# Mutating an antibody Fv against a DUF1932 protein

The target is a DUF1932 domain-containing protein from Streptomyces goshikiensis.

Target sequence: MLGTQAMASSILSDPGYLPSVAARAWRWAPEMKDIAETLRAAGLPADMAEAAVAVMSRWEGDKDQYDLELTDVLSHLRSQSD

Starting Fv, numbered sequentially along each chain: VH: QVQLVQSGAEVKKPGASVKVSCKASGYTFTGHGIVWVRQAPGQGLEWMGDLRVRRDDAFYSENFKGRVTMTRDTSTSTVYMELSSLRSEDTAVYYCARRLPFLEIYDHWGQGTLVTVSS VL: DIQMTQSPSSLSASVGDRVTITCQASQDVIYELSWYQQKPGKAPKLLIYYASNLEDGVPSRFSGSGSGQDYTLTISSLQPEDFATYYCLQTLRLPATFGQGTKLEIK

Co-folded model of the target and the binder:
Amino acid sequence: MLGTQAMASSILSDPGYLPSVAARAWRWAPEMKDIAETLRAAGLPADMAEAAVAVMSRWEGDKDQYDLELTDVLSHLRSQSD
Amino acid sequence: QVQLVQSGAEVKKPGASVKVSCKASGYTFTGHGIVWVRQAPGQGLEWMGDLRVRRDDAFYSENFKGRVTMTRDTSTSTVYMELSSLRSEDTAVYYCARRLPFLEIYDHWGQGTLVTVSS
Amino acid sequence: DIQMTQSPSSLSASVGDRVTITCQASQDVIYELSWYQQKPGKAPKLLIYYASNLEDGVPSRFSGSGSGQDYTLTISSLQPEDFATYYCLQTLRLPATFGQGTKLEIK
Repeated sequence: MLGTQAMASSILSDPGYLPSVAARAWRWAPEMKDIAETLRAAGLPADMAEAAVAVMSRWEGDKDQYDLELTDVLSHLRSQSD
Repeated sequence: QVQLVQSGAEVKKPGASVKVSCKASGYTFTGHGIVWVRQAPGQGLEWMGDLRVRRDDAFYSENFKGRVTMTRDTSTSTVYMELSSLRSEDTAVYYCARRLPFLEIYDHWGQGTLVTVSS
Repeated sequence: DIQMTQSPSSLSASVGDRVTITCQASQDVIYELSWYQQKPGKAPKLLIYYASNLEDGVPSRFSGSGSGQDYTLTISSLQPEDFATYYCLQTLRLPATFGQGTKLEIK
């Protein structure tokens, strides 16, 4: 219990975590899009899956760039993709 | 009840190709990826590549780029791994494994297929 | 590519012993690390995913820990069925890479 809470806290406070998500988004976004299409075809809500695709797609240019700063990857979510 | 059943052992000569099949059952075939991992006799595990089954596209380890092709047939729920220009060091057991969406977690494995490359 | 180095390469232990196997990555893998068990002639079996999560059906004597570049698999009280080869796998970067394996033998 304490270990689980500490681990979750460490991941969120790790400045390398969010950049690593951006660097990997190219791997995940297509599969999330496939999940959203499956949910829609079944008549189930796809809203969360589509939101995840939208965010991950803004990081397509960050593919395999694990060394970006947190501020850089956050800035890639802004303005021009909207 | 998830099962991955692979094709039988093969003996090949250097320079030939081999195509190993992996038939999936017990889950929605296009809802997961399939990875291929091999193991030479007495050696460790070597990651070969990851097939996104729904999209029918793959990411290959550079060690095999140009020699390996991974495909699937949704009508039979089967994935294939073809390795060309075989060498004696390609003698190994070849495994398929089911990969969770997004995650490289391999929760179910095929039984393995021994491919022997000898003159 | 991320290189994974396991220690020790082989280990002899007795039933009831506490066993620790380590895996060191050449760079931070941010908990994207899993552990697999393989018995002779069998496919690998998932034990631990995301560094510390126990796969369903895996005995609670197995545990995983670590962060950054250094991860550990622990068997708290070794059982006869635990004699196998253990592999870590990093999945932060593709290609995913296995450690070279740790062979655990009965003493």

All structures and binding outcomes here are predictions, untested by experiment.

## 1. Heavy Arg52Tyr + light Glu32Asp + light Arg93Glu

If these three mutations are made, predicted binding is comparable to that of the starting Fv, our template. Heavy Tyr52 adds contact with target Arg27, light Asp32 keeps the salt bridge to target Arg24, and light Glu93 still meets target Tyr66. The pose shifts, and heavy Arg55 loses its bonds to target Pro30 and Asp34. Gains and losses may cancel, and the template stays.

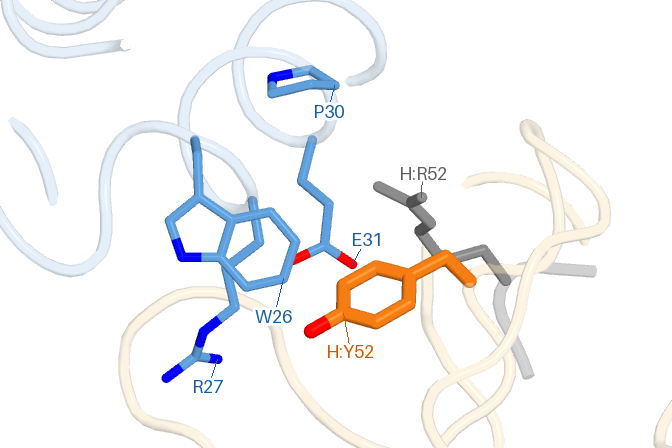
Heavy Arg52Tyr, with the old side chain gray, the new one orange, and target Trp26, Arg27, Pro30 and Glu31 blue. Only one of the repeated predictions is pictured each time, with dashes for its possible hydrogen bonds; only those that persist from model to model count as bonds in the text.

## 2. Heavy Pro101Arg

For the binder carrying heavy Pro101Arg, predicted association is on par with the template. In CDR-H3, proline only grazes target Glu31 and Ile35, whereas arginine lies against both and pairs with the glutamate. Heavy Arg99 loses its own bridge to that glutamate, suggesting a mere exchange of partners. Proline stays.

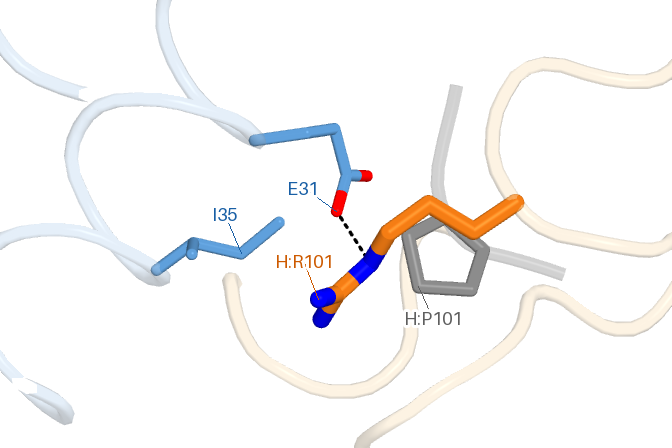
Heavy Pro101Arg beside target Glu31 and Ile35.

## 3. Heavy Asp57Glu

The heavy Asp57Glu mutant is predicted to bind more avidly than the template. Neither acid makes lasting contact with the target from this CDR-H2 position, and heavy Arg52 loses its packing against target Glu31, so the contacts do not explain the gain. This variant becomes the template.

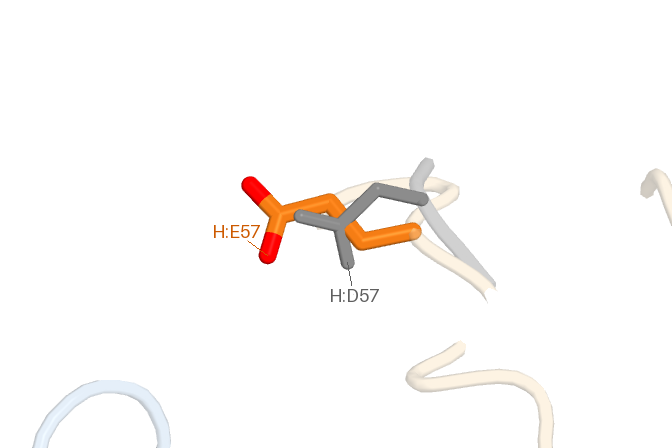
Heavy Asp57Glu, with no target residue near enough to draw.

## 4. Light Asp28Gly

If light Asp28Gly is made, binding is expected to be comparable. Glycine removes a CDR-L1 negative charge near target Asp14, but any repulsion there appears to cost little. Aspartate stays.

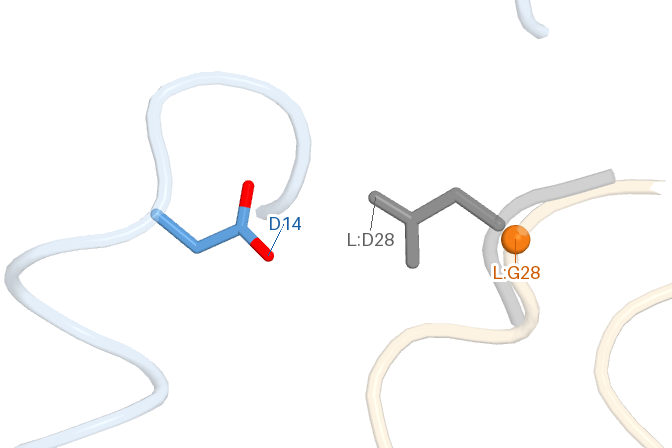
Light Asp28Gly near target Asp14.

## 5. Light Glu32Arg

For the binder carrying light Glu32Arg, predicted association is disfavored relative to the template. This CDR-L1 glutamate forms a salt bridge with target Arg24, so reversing its charge probably turns attraction into repulsion. The variant cannot be placed reliably on the target and is dropped.

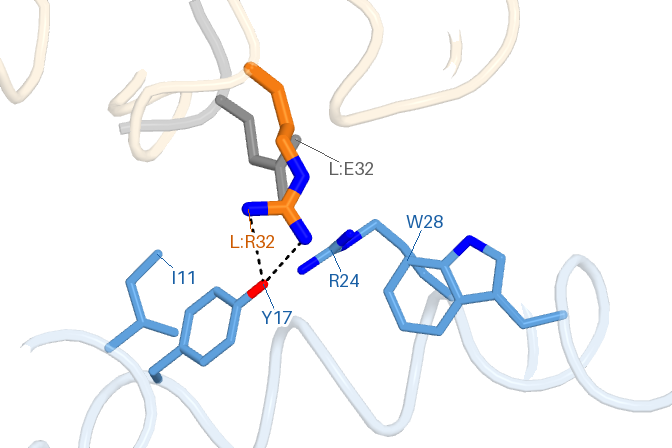
Light Glu32Arg with target Ile11, Tyr17, Arg24 and Trp28.

## 6. Heavy Arg54Phe

The heavy Arg54Phe mutant is predicted to bind less avidly than the template. From CDR-H2, arginine bridges to target Asp34 and Glu37 and hydrogen-bonds to target Thr38. Phenylalanine merely rests against the aspartate. A nonpolar ring seems poorly suited to this acidic patch, and arginine stays.

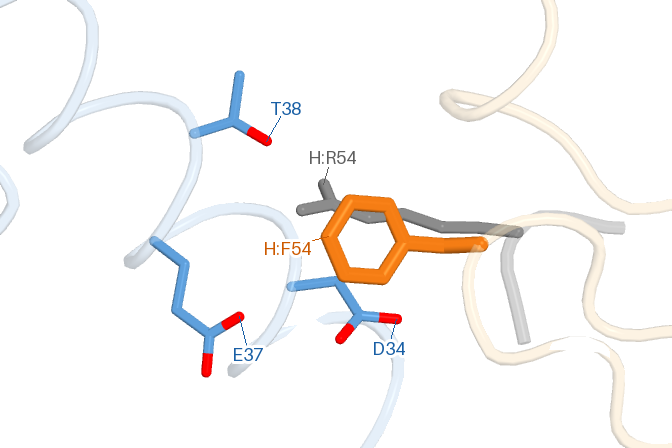
Heavy Arg54Phe beside target Asp34, Glu37 and Thr38.

## 7. Light Leu92Phe

If light Leu92Phe is made, binding is expected to improve. This CDR-L3 residue still lies against target Arg24 and Tyr66 and now reaches target Ser20, while light Tyr31 gains contact with target Met7. The broader packing apparently outweighs a lost backbone hydrogen bond to target Tyr66. Phenylalanine joins the template.

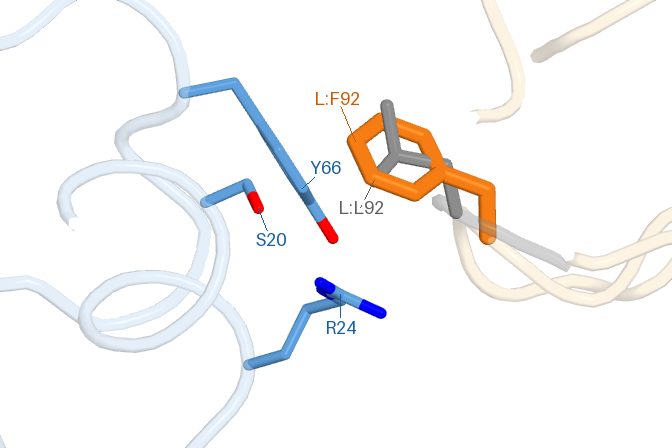
Light Leu92Phe among target Ser20, Arg24 and Tyr66.

## 8. Light Phe92Ile

With light Phe92Ile, predicted association is less favorable than the template's. Isoleucine recovers the backbone bond to target Tyr66 but, like leucine, falls short of target Ser20. This supports the idea that the ring's reach matters more, and phenylalanine stays.

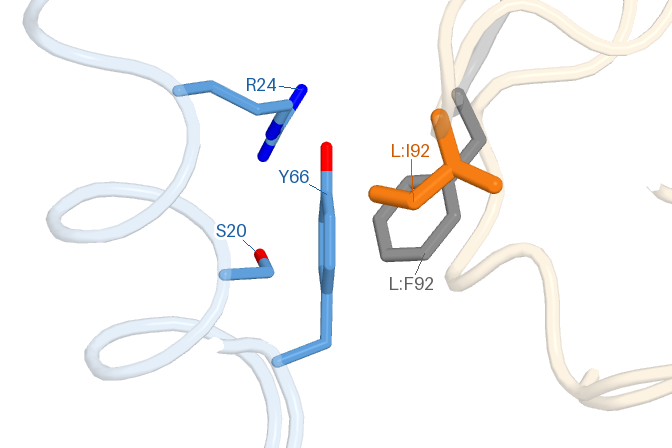
Light Phe92Ile among target Ser20, Arg24 and Tyr66.

## 9. Light Thr91Gln

The light Thr91Gln mutant is expected to bind much as the template does. This CDR-L3 position holds target Arg27 through its backbone with either side chain. Heavy Glu104 gains bonds to target Arg27 and Trp28, while heavy Phe102 loses backbone bonds to target Trp28 and Glu31, perhaps an even trade. Threonine stays.

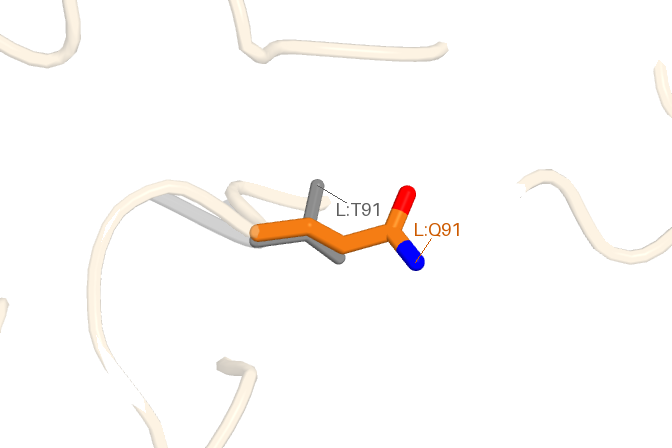
Light Thr91Gln, with no target residue near enough to draw.

## 10. Light Leu94Trp

If light Leu94Trp is made, predicted binding is poorer. Both side chains sit against target Trp26 and Arg27, so the extra bulk in CDR-L3 finds no new partner. Heavy Arg55 also trades a bridge to target Glu37 for contact with target Pro30. Tryptophan may be too large, and it is not kept.

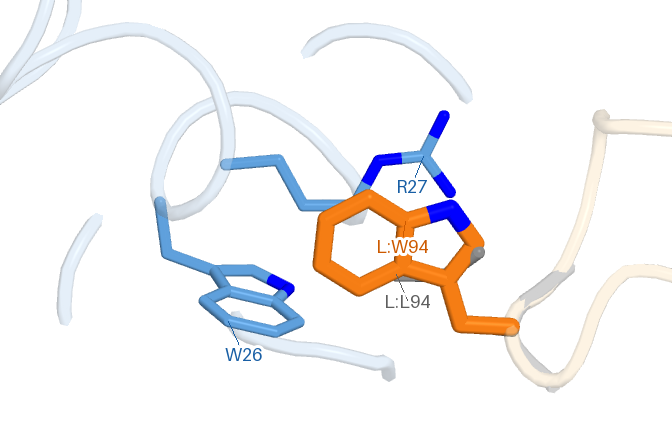
Light Leu94Trp beside target Trp26 and Arg27.

## 11. Light Glu32Leu + light Phe92Leu + light Leu94Arg

For the binder carrying this trio, predicted association is strongly disfavored, and no dependable pose emerges. The mutations remove the acid paired with target Arg24, take away the ring reaching target Ser20, and put positive charge where leucine met target Arg27. Any of these could contribute, and none is kept.

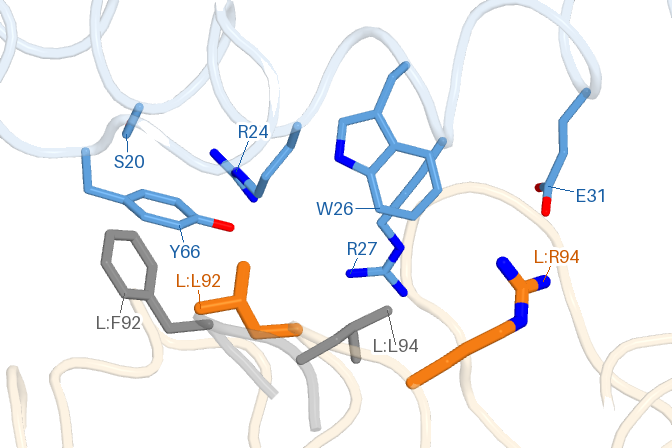
Light Phe92Leu + light Leu94Arg with target Ser20, Arg24, Trp26, Arg27, Glu31 and Tyr66.

## 12. Heavy Arg99Ser

The heavy Arg99Ser mutant is predicted to bind far less avidly than the template. Short, neutral serine gives up the CDR-H3 salt bridge to target Glu31, and heavy Arg52 and Arg54 lose hydrogen bonds to the target backbone. New contacts elsewhere do not compensate, suggesting that the bridge anchors the heavy chain. Arginine stays.

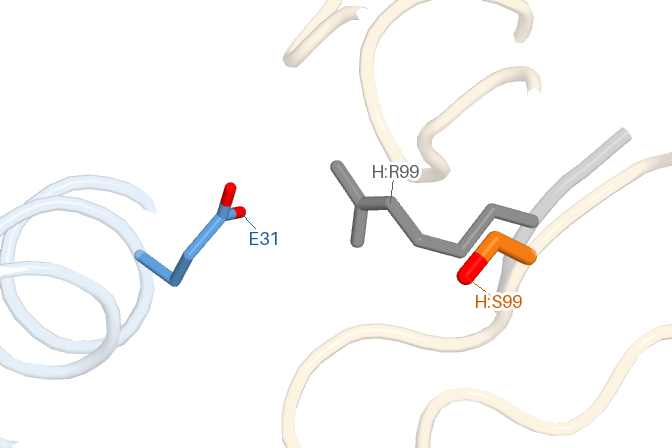
Heavy Arg99Ser near target Glu31.

## 13. Heavy Phe102Met + light Ile30Lys + light Leu94Phe

If these mutations are made together, binding is expected to be better. In CDR-H3, heavy Met102 keeps contact with target Trp28, Glu31 and Met32 but releases target Ile35. In CDR-L1, where isoleucine only brushed the surface, light Lys30 bridges to target Asp14 and lies along target Tyr17 and Ser20. Light Phe94 retains leucine's partners. All three enter the template, and the credit cannot be divided.

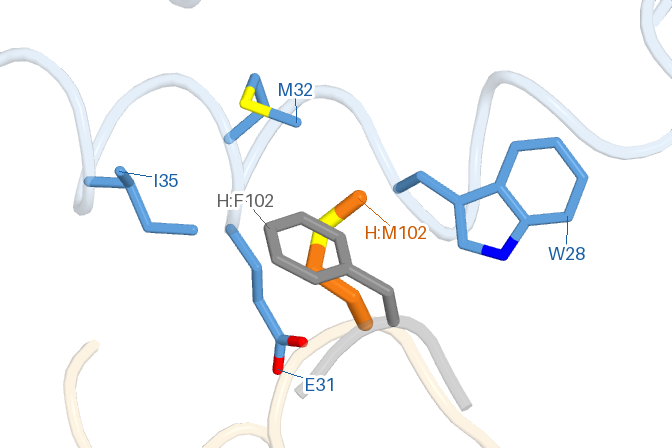
Heavy Phe102Met among target Trp28, Glu31, Met32 and Ile35.

## 14. Heavy Arg54Lys

With heavy Arg54Lys, predicted association is on par with the template. Lysine touches target Asp34 but lacks arginine's salt bridges and its hydrogen bond to target Thr38. Phenylalanine lost these too and fared worse, so positive charge near the acids may suffice. The template is unchanged.

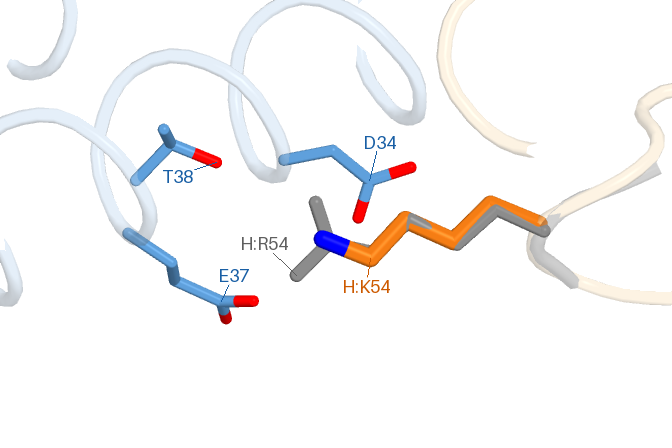
Heavy Arg54Lys beside target Asp34, Glu37 and Thr38.

## 15. Heavy Met102Tyr

The heavy Met102Tyr mutant is predicted to bind far less avidly than the template. Its backbone bonds survive, but the side chain loses target Trp28 and picks up target Ile35. Since phenylalanine reached both, the trouble may be tyrosine's hydroxyl in a largely nonpolar site. Methionine stays.

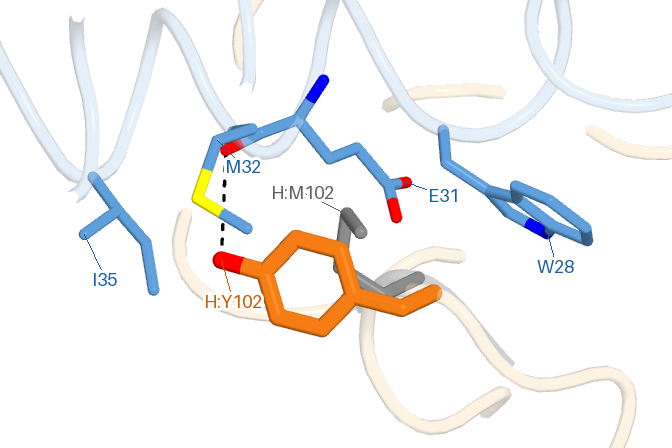
Heavy Met102Tyr among target Trp28, Glu31, Met32 and Ile35.

## 16. Heavy Pro101Arg

If heavy Pro101Arg is made in the current template, predicted binding is better. Arginine again fills out the contact with target Glu31 and Ile35, although heavy Met102 loses a backbone bond to target Trp28. Unlike in variant 2, heavy Arg99 keeps its salt bridge, which may explain the difference. The mutation is carried forward.

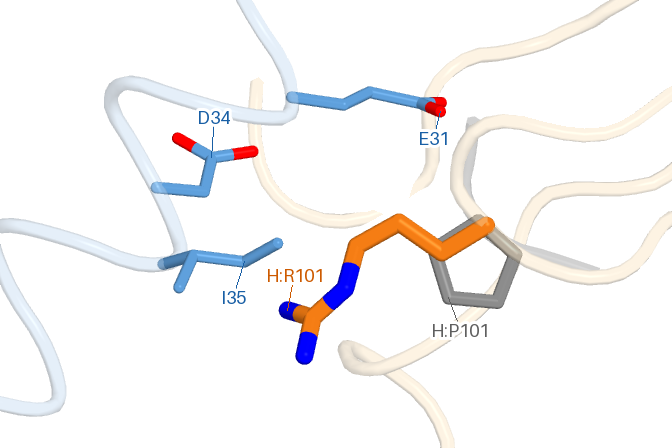
Heavy Pro101Arg beside target Glu31, Asp34 and Ile35.

## 17. Heavy Arg54Lys

For the updated binder carrying heavy Arg54Lys, predicted association is again level with the template. Lysine stays against target Asp34 without bridging to it or to target Glu37, once more suggesting that charge matters above exact pairing. Arginine is retained.

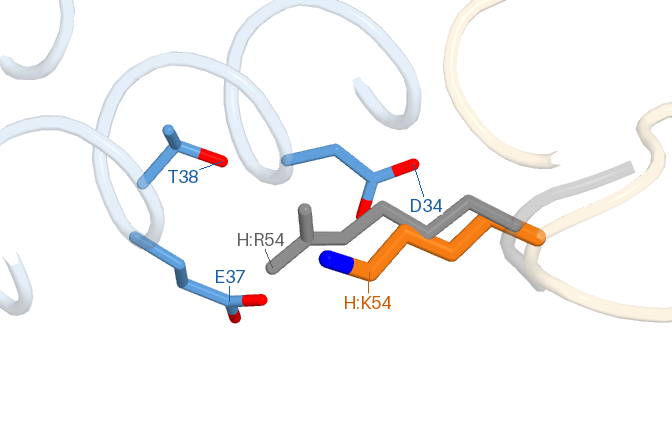
Heavy Arg54Lys with target Asp34, Glu37 and Thr38.

## What this target wants

The best design is variant 16, predicted to bind far better than the start, with a confidently modelled interface. It carries heavy Asp57Glu + Pro101Arg + Phe102Met and light Ile30Lys + Leu92Phe + Leu94Phe.

Final sequence: VH: QVQLVQSGAEVKKPGASVKVSCKASGYTFTGHGIVWVRQAPGQGLEWMGDLRVRRDEAFYSENFKGRVTMTRDTSTSTVYMELSSLRSEDTAVYYCARRLRMLEIYDHWGQGTLVTVSS VL: DIQMTQSPSSLSASVGDRVTITCQASQDVKYELSWYQQKPGKAPKLLIYYASNLEDGVPSRFSGSGSGQDYTLTISSLQPEDFATYYCLQTFRFPATFGQGTKLEIK

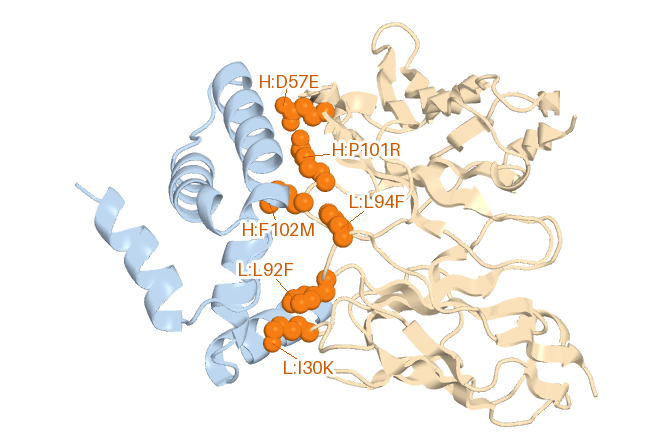
The final complex, with the target pale blue, the binder pale orange and the mutated side chains as orange spheres.

On the heavy chain, the predictions favor positive charge facing the target's acids: Arg99 for target Glu31, and arginine or lysine at 54 near target Asp34 and Glu37. Heavy Arg101 seems to help when it leaves the Arg99 bridge intact. Heavy 102 suits methionine or phenylalanine against target Trp28 and Met32, and heavy Glu57 is favored for unclear reasons.

On the light chain, they favor an acid at 32 for target Arg24 and phenylalanine at 92 spanning target Ser20, Arg24 and Tyr66. Light 94 accepts leucine or phenylalanine against target Trp26 and Arg27, while the backbone of light 91 and 92 holds that arginine. Light Lys30 complements target Asp14, though it is tested only in combination.

The predictions argue against serine at heavy 99, tyrosine at heavy 102, phenylalanine at heavy 54, charge reversal at light 32, smaller aliphatic residues at light 92 and tryptophan at light 94.